# Reshaping an antibody Fv against a DUF5640 protein

The target is a DUF5640 domain-containing protein from an unclassified Oribacterium: MEDLEGLWSIDEITSYRFKKNGTGALVLPEHSYSFTYTLEEDILEMDFEKEKLRDSTFKVSVVDGVMNLQCLDEFFENEFVLEKSED

The starting Fv, with its heavy and light chains each numbered sequentially: VH: EVQLQQSGPELVKPGASVKISCKASGYNLIYHPLNWVKQSHGKNLEWIGLILALVDFIRYNQKFKGKATLTVDKSSRTAYMELLSLTSEDSAVYYCARPLDLAKRSQVWGAGTTVTVSS VL: DIQMTQTTSSLSASLGDRVTISCRASQDINNKLHWYQQKPDGTVNLLIFYASRLASGVPSRFSGSGSGTDYSLTISNLEQEDIATYFCQQFVKYPYTFGGGTKLEIK

All structures and binding outcomes here come from a model, and none has been measured.

## Heavy Asn28Tyr + Tyr31Asp

Q: Heavy Asn28 rests against target Phe76 and Asn78, and heavy Tyr31 against target Phe80. What happens when one gains a ring and the other trades its ring for an acid?

A: Predicted affinity is lower. Heavy Tyr28 meets target Phe75 instead of Phe76, while heavy Asp31 keeps Phe80 and hydrogen-bonds to Asn78. Aspartate may suit these aromatic surroundings poorly, though either mutation could be responsible.

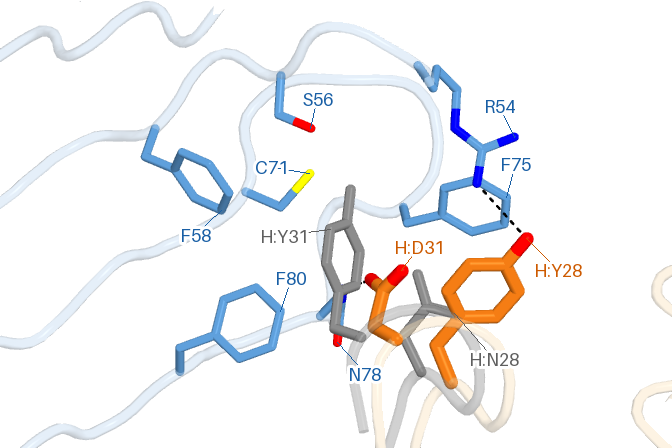
Heavy Asn28Tyr + Tyr31Asp near target Phe75, Asn78 and Phe80, with old side chains gray, new ones orange and target residues blue. In every panel, a dashed line is a polar contact in that particular model; some don't hold up in repeat predictions, and the text doesn't count them.

## Heavy Leu102Tyr + light Tyr96Met

Q: Heavy Leu102 lies along target Ser9, Ile10 and Asp11, pairing backbones with Ile10. Light Tyr96 grazes target Ile13 and Pro29. How do tyrosine and methionine compare?

A: The pair is predicted to be harmful. Heavy Tyr102 keeps the backbone bond and adds target Glu12, and light Met96 meets Ile13. Contacts vanish at heavy His32 and light Tyr50 and Tyr94, perhaps outweighing these gains.

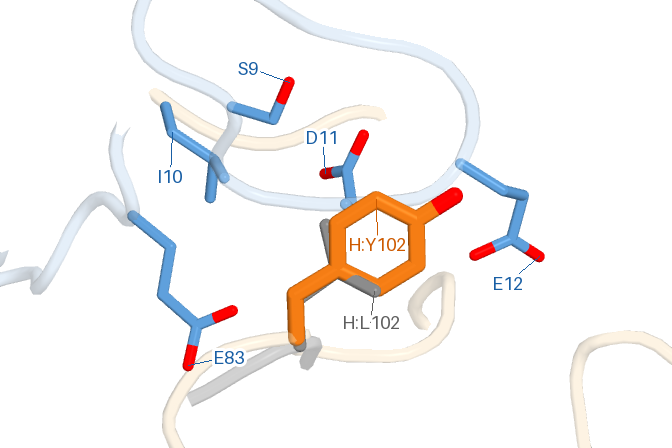
Heavy Leu102Tyr beside target Ser9, Ile10, Asp11 and Glu12.

## Heavy Phe57Met + light His34Ile + light Phe91Asn

Q: Heavy Phe57 touches target Leu28 and Tyr33. Light His34 and Phe91 contact target Glu12, the histidine with a hydrogen bond. What follows from replacing all three rings?

A: Predicted affinity hardly moves, so the parent stays. Heavy Met57 retains target Leu28, while both new light residues merely skim Glu12. That hydrogen bond seems dispensable, or is offset by backbone pairing between heavy Leu100 and Glu12.

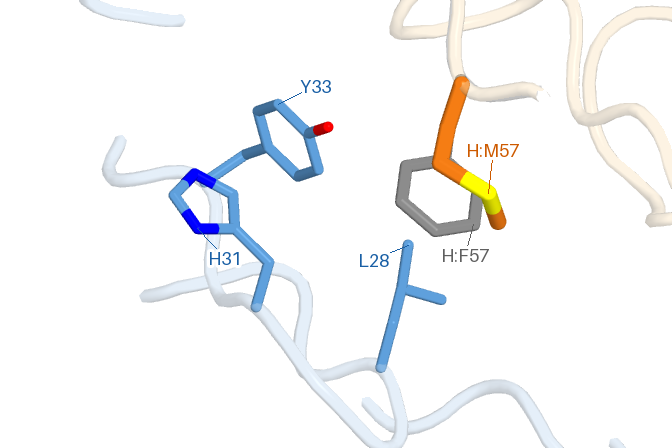
Heavy Phe57Met with target Leu28, His31 and Tyr33.

## Heavy Pro33Tyr + Leu100Gly

Q: Heavy Pro33 sits on target Ile13, and the backbone of heavy Leu100 hydrogen-bonds to Glu12. What if the first grows and the second loses its side chain?

A: The mutant is predicted to be harmless but no improvement. Heavy Tyr33 spans target Asp11 to Ile13 and bonds to Glu12, whereas heavy Gly100 loses its bond. The effects may cancel.

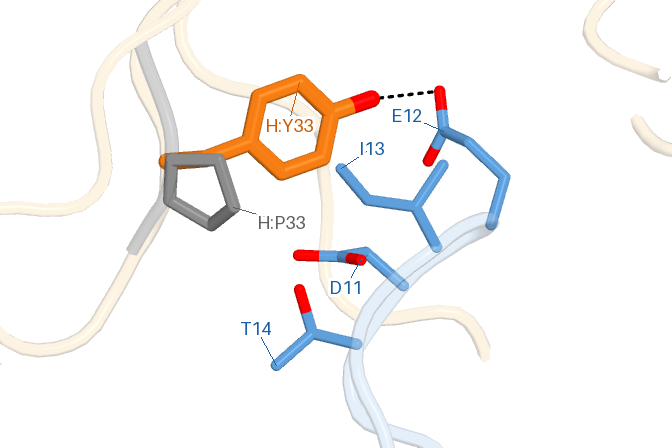
Heavy Pro33Tyr beside target Asp11, Glu12 and Ile13.

## Heavy Ile30Val + His32Phe

Q: Heavy Ile30 contacts target Phe76, and heavy His32 contacts Ile10 and Phe80. Do a shorter side chain and a less polar ring matter?

A: By the model, binding is about as likely as before. Heavy Val30 has no lasting contact, and heavy Phe32 keeps the histidine's partners. This suggests that the contact with target Phe76 contributes little.

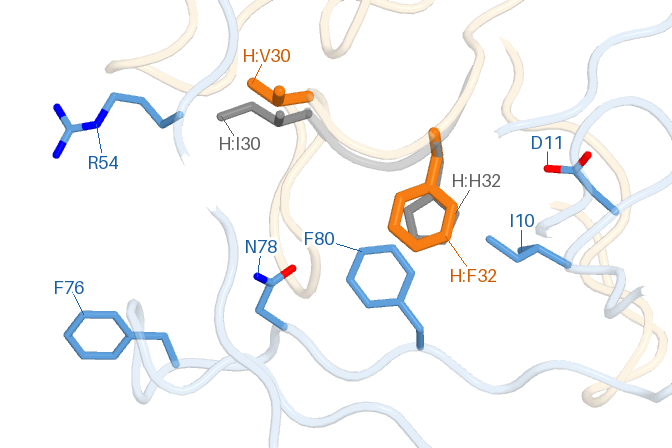
Heavy Ile30Val + His32Phe near target Ile10, Phe76 and Phe80.

## Heavy Tyr31Phe + Phe57Leu + Leu100Asp

Q: Heavy Tyr31 meets target Phe80, heavy Phe57 meets Leu28 and Tyr33, and heavy Leu100 bonds through its backbone to Glu12. What comes of removing a hydroxyl and a ring while adding an acid?

A: Predicted affinity is far lower. Heavy Phe31 keeps target Phe80, heavy Leu57 keeps only Tyr33, and heavy Asp100 loses the bond. Repulsion from target Asp11 and Glu12 is plausible, since a mutant with glycine at heavy 100 is tolerated, but the aspartate is not tested alone.

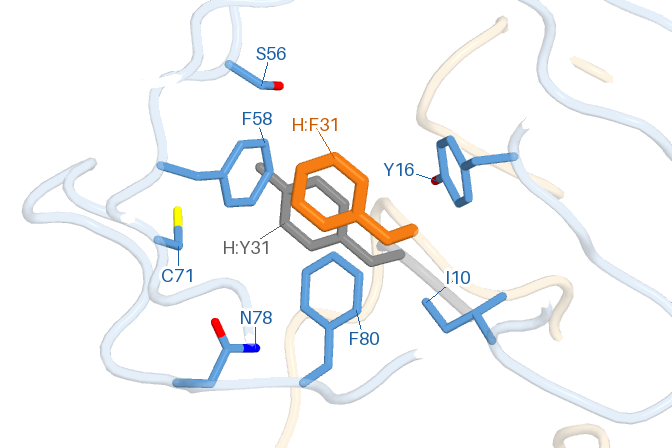
Heavy Tyr31Phe among target Phe58, Asn78 and Phe80.

## Heavy Leu100Ile + Asp101Asn

Q: Heavy Leu100 has its backbone bond to target Glu12, while heavy Asp101 only brushes Ile10. What do an isomer and a neutral amide do here?

A: They are predicted to be helpful, and this mutant becomes the parent. Heavy Ile100 keeps the bond and also leans on target Glu12. Heavy Asn101 hydrogen-bonds to target Glu79, which heavy Val2 and Tyr27 now touch too. Shedding a negative charge may ease the approach to this acidic surface, though the gain belongs to the pair.

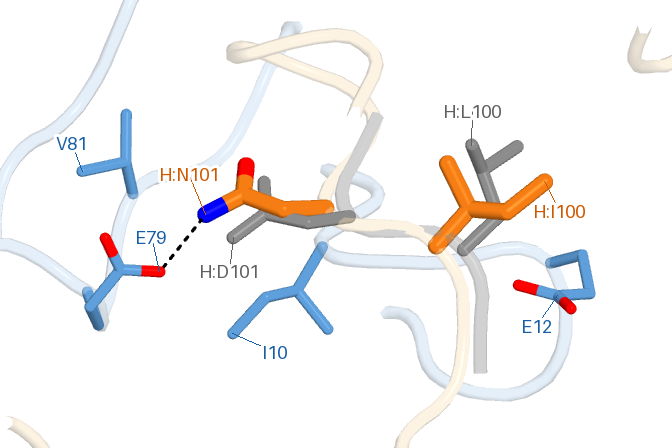
Heavy Leu100Ile + Asp101Asn with target Ile10, Glu12, Glu79 and Val81.

## Heavy Phe57Ala + Pro99Leu

Q: Heavy Phe57 covers target Leu28 and Tyr33, and heavy Pro99 touches Asp11 and Ile13. What if bulk shifts from one loop to the other?

A: Predicted affinity stays level. Heavy Ala57 loses target Leu28, while heavy Leu99 adds Glu12. The loss and gain may balance, and neither mutation is kept.

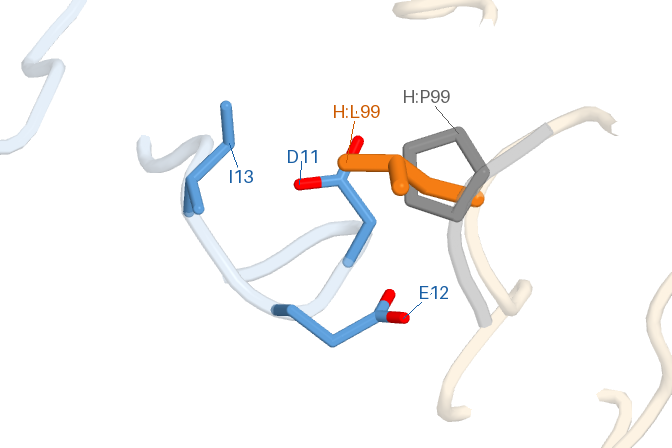
Heavy Pro99Leu beside target Asp11, Glu12 and Ile13.

## Heavy Tyr31Trp + Pro33Ala + Asn35Ser

Q: In this parent, heavy Tyr31 hydrogen-bonds to target Ser56 and lies against Phe58 and Phe80. Heavy Pro33 contacts target Ile13, which heavy Asn35 scarcely reaches. How do a larger ring and two smaller residues fare?

A: The combination is predicted to be harmless, without displacing the parent. Heavy Trp31 keeps the same neighbors but bonds to target Glu74, and heavy Ala33 loosens from Ile13 as heavy Leu50 engages it. The aromatic patch apparently has room for a larger ring.

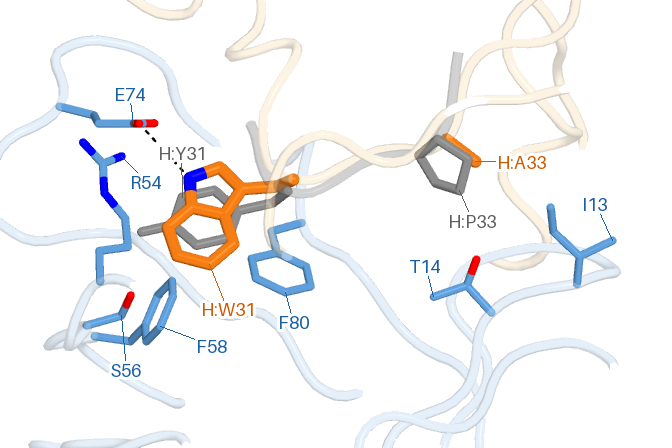
Heavy Tyr31Trp + Pro33Ala with target Ile13, Phe58, Glu74 and Phe80.

## Heavy Tyr27His + Leu50Trp + Ala103Asn

Q: Heavy Tyr27 touches target Glu79, heavy Leu50 grazes Ile13, and heavy Ala103 sits against Val81 and Glu83. What do histidine, tryptophan and asparagine bring?

A: This mutant is less likely to bind, by the model. Heavy His27 loses target Glu79, heavy Trp50 reaches Ile13 and Leu28, and heavy Asn103 keeps only Val81. The lost contacts, or a polar amide against valine, could explain the cost.

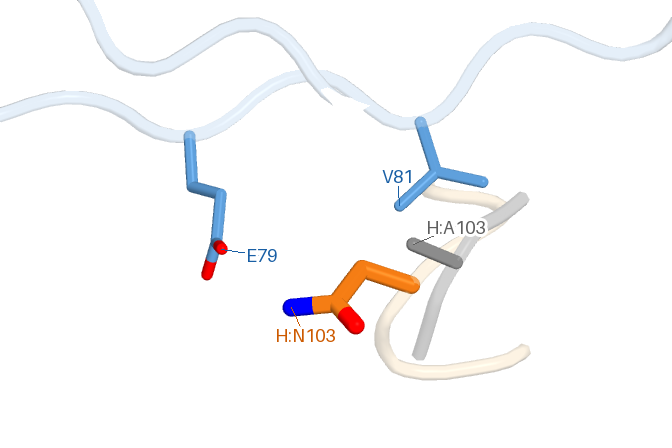
Heavy Ala103Asn near target Glu79 and Val81, with the parent overlaid on the mutant's pose.

## Heavy Pro33Ala + Gln107Ala

Q: Heavy Pro33 rests on target Ile13, and heavy Gln107 is just within reach of Glu12. What if both become alanine?

A: Predicted affinity is higher, making this the new parent. Heavy Ala33 and Leu50 both contact target Ile13, while heavy Ala107 has no stable partner. Heavy Asn101 gains a bond to the target Val81 backbone, although heavy Ile100 loses its bond to Glu12. The loops may settle more favorably. Heavy Ala33 also appears in an earlier neutral mutant, so it cannot simply take the credit.

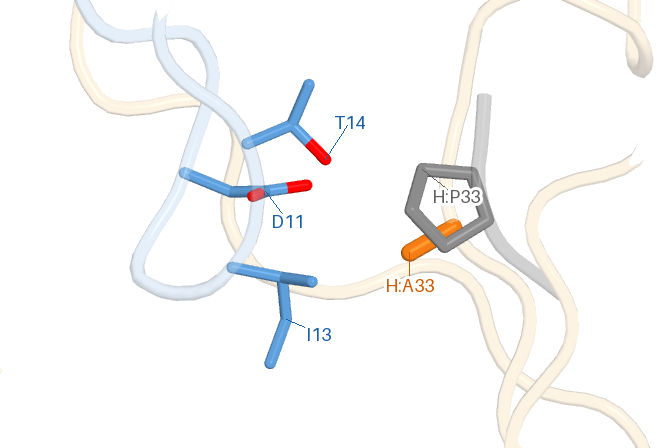
Heavy Pro33Ala beside target Asp11, Ile13 and Thr14.

## Heavy Phe57Tyr + light Tyr96Phe

Q: Heavy Phe57 now contacts target Leu28 and His31, and light Tyr96 contacts Ile13. Does it matter which ring carries a hydroxyl?

A: Predicted affinity is essentially unchanged, and the parent remains. Heavy Tyr57 keeps target Leu28 and hydrogen-bonds to the Pro29 backbone, while light Phe96 stays on Ile13. The new bond may only repay the cost of taking the hydroxyl out of water.

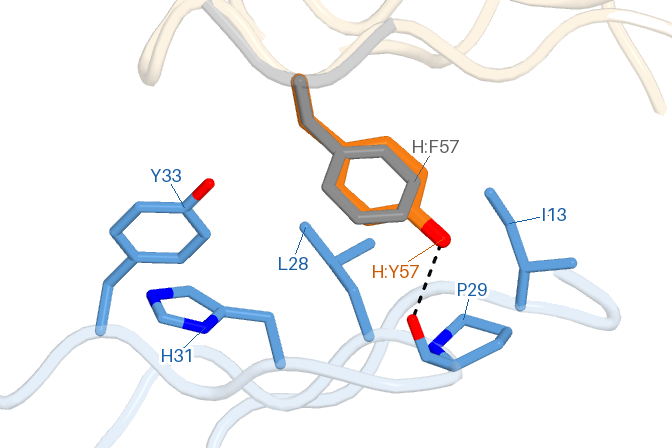
Heavy Phe57Tyr with target Leu28, Pro29 and His31.

## Heavy Tyr27Trp + Asn28Lys

Q: Heavy Tyr27 lies against target Glu79, and heavy Asn28 now hydrogen-bonds to Glu74. How does this acidic region receive a larger ring and a positive charge?

A: The model finds binding no more or less likely. Heavy Trp27 keeps target Glu79, and heavy Lys28 forms salt bridges with Asp55 and Glu74. Heavy Arg77 loses its own bridge to Glu74, so one charge pair may just replace another.

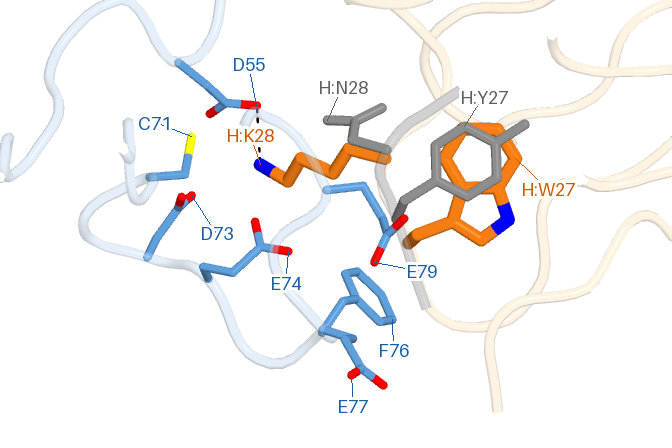
Heavy Tyr27Trp + Asn28Lys near target Asp55, Glu74 and Glu79.

## Heavy Ile100Lys + heavy Lys104Asn + light Tyr96Ile

Q: Heavy Ile100 skims target Ile10 to Glu12, heavy Lys104 rests on Glu79 and Val81, and light Tyr96 touches Ile13. What if the lysine moves along the loop and the ring goes?

A: Binding becomes far less likely, by the model. None of the new residues makes firm contact. Heavy Leu102 loses its backbone pairing with target Ile10, and heavy Asn101 its bond to Val81. The likely cause is that CDR-H3, the third heavy-chain binding loop, slips from these strands.

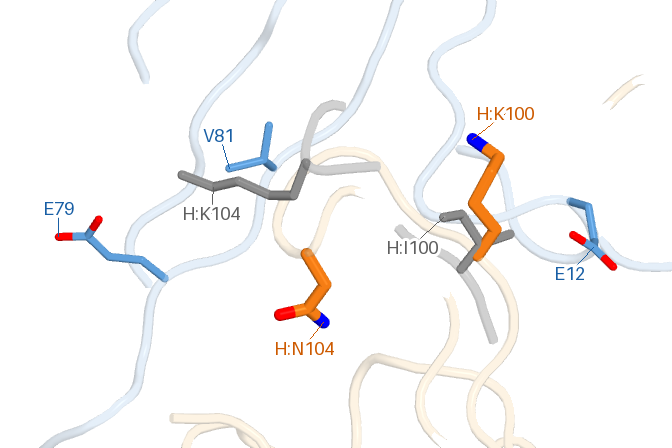
Heavy Ile100Lys + Lys104Asn with target Glu12, Glu79 and Val81.

## Heavy Val55Ile + light Phe91Arg

Q: Heavy Val55 nestles among target Leu26, Tyr33 and Leu53, and light Phe91 lies on Glu12. What results from an extra carbon at one site and an arginine at the other?

A: The pair is predicted to be very harmful. Heavy Ile55 adds target Leu28, and light Arg91 forms a salt bridge with Glu12. Yet heavy Asn101 and Leu102 again lose their bonds to the target backbone, suggesting that the local gains pull CDR-H3 out of place.

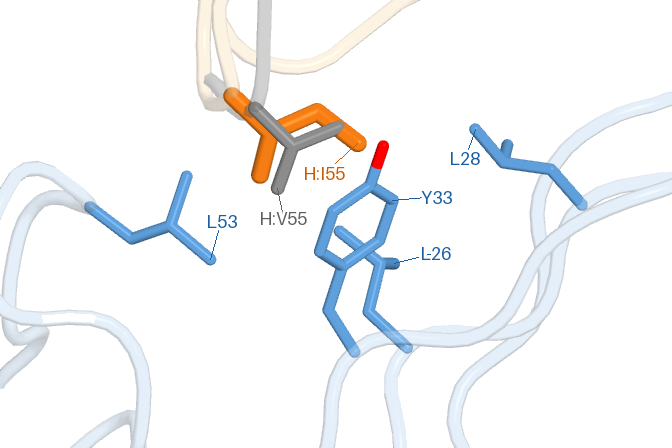
Heavy Val55Ile among target Leu26, Leu28, Tyr33 and Leu53.

## Heavy Asn28Ala + Phe57Tyr + Lys104Glu

Q: Heavy Asn28 bonds to target Glu74, heavy Phe57 touches Leu28 and His31, and heavy Lys104 touches Glu79 and Val81. What about removing an amide, adding a hydroxyl and reversing a charge?

A: Predicted affinity is higher, and all three mutations are kept. Heavy Ala28 meets target Asn78, heavy Tyr57 bonds to the Pro29 backbone, and heavy Glu104 retains Val81. Heavy Arg77 gains a salt bridge with target Glu77. No mutation is isolated, and the contacts do not explain why another acid is accepted here.

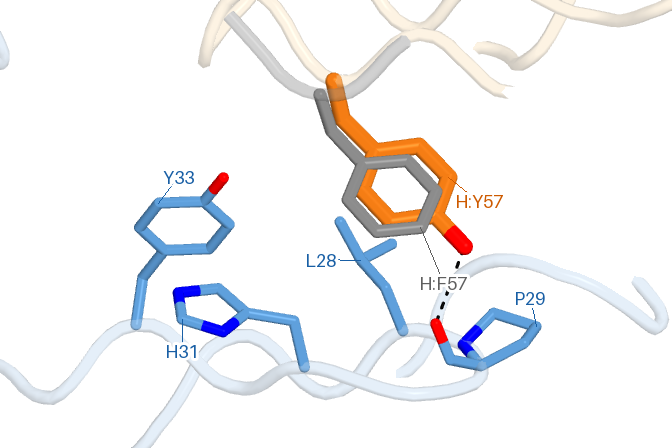
Heavy Phe57Tyr beside target Leu28, Pro29, His31 and Tyr33.

## What this target wants from a binder

The best design carries heavy Asn28Ala + Pro33Ala + Phe57Tyr + Leu100Ile + Asp101Asn + Lys104Glu + Gln107Ala. Its predicted affinity is far higher than the starting design's, and its interface is modelled with confidence.

Its sequence: VH: EVQLQQSGPELVKPGASVKISCKASGYALIYHALNWVKQSHGKNLEWIGLILALVDYIRYNQKFKGKATLTVDKSSRTAYMELLSLTSEDSAVYYCARPINLAERSAVWGAGTTVTVSS VL: DIQMTQTTSSLSASLGDRVTISCRASQDINNKLHWYQQKPDGTVNLLIFYASRLASGVPSRFSGSGSGTDYSLTISNLEQEDIATYFCQQFVKYPYTFGGGTKLEIK

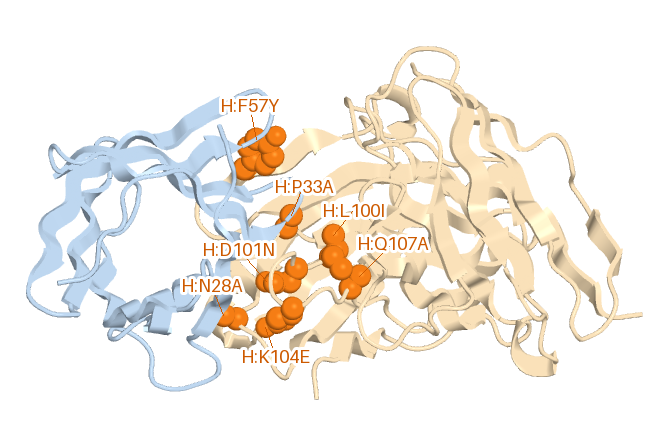
The final complex, with the target pale blue, the binder pale orange and side chains that differ from the start as orange spheres.

The predictions favor a CDR-H3 seated along the target's strands. Leucine at heavy 102 pairs backbones with target Ile10, neutral asparagine at heavy 101 bonds to the Val81 backbone, and small, nonpolar heavy Ala103 fits against Val66 and Val81.

Around that loop, they favor mostly hydrophobic contacts: an aromatic at heavy 31 for target Phe58 and Phe80, heavy Val55 for Leu26, Tyr33 and Leu53, and heavy Leu52 and Tyr57 for Leu28. Heavy Ala33, heavy Leu50 and light Tyr96 surround target Ile13. Heavy Arg59, heavy Arg77 and light Arg53 add salt bridges to target Glu30, Glu77 and Glu83, respectively.

They disfavor mutants with either charge at heavy 100, arginine at light 91, aspartate at heavy 31, or larger, more polar residues at heavy 102 and 103, although each is seen only alongside other mutations. A new salt bridge need not raise predicted affinity on this acidic target, and it appears a poor trade when the bonds to the target's backbone are lost.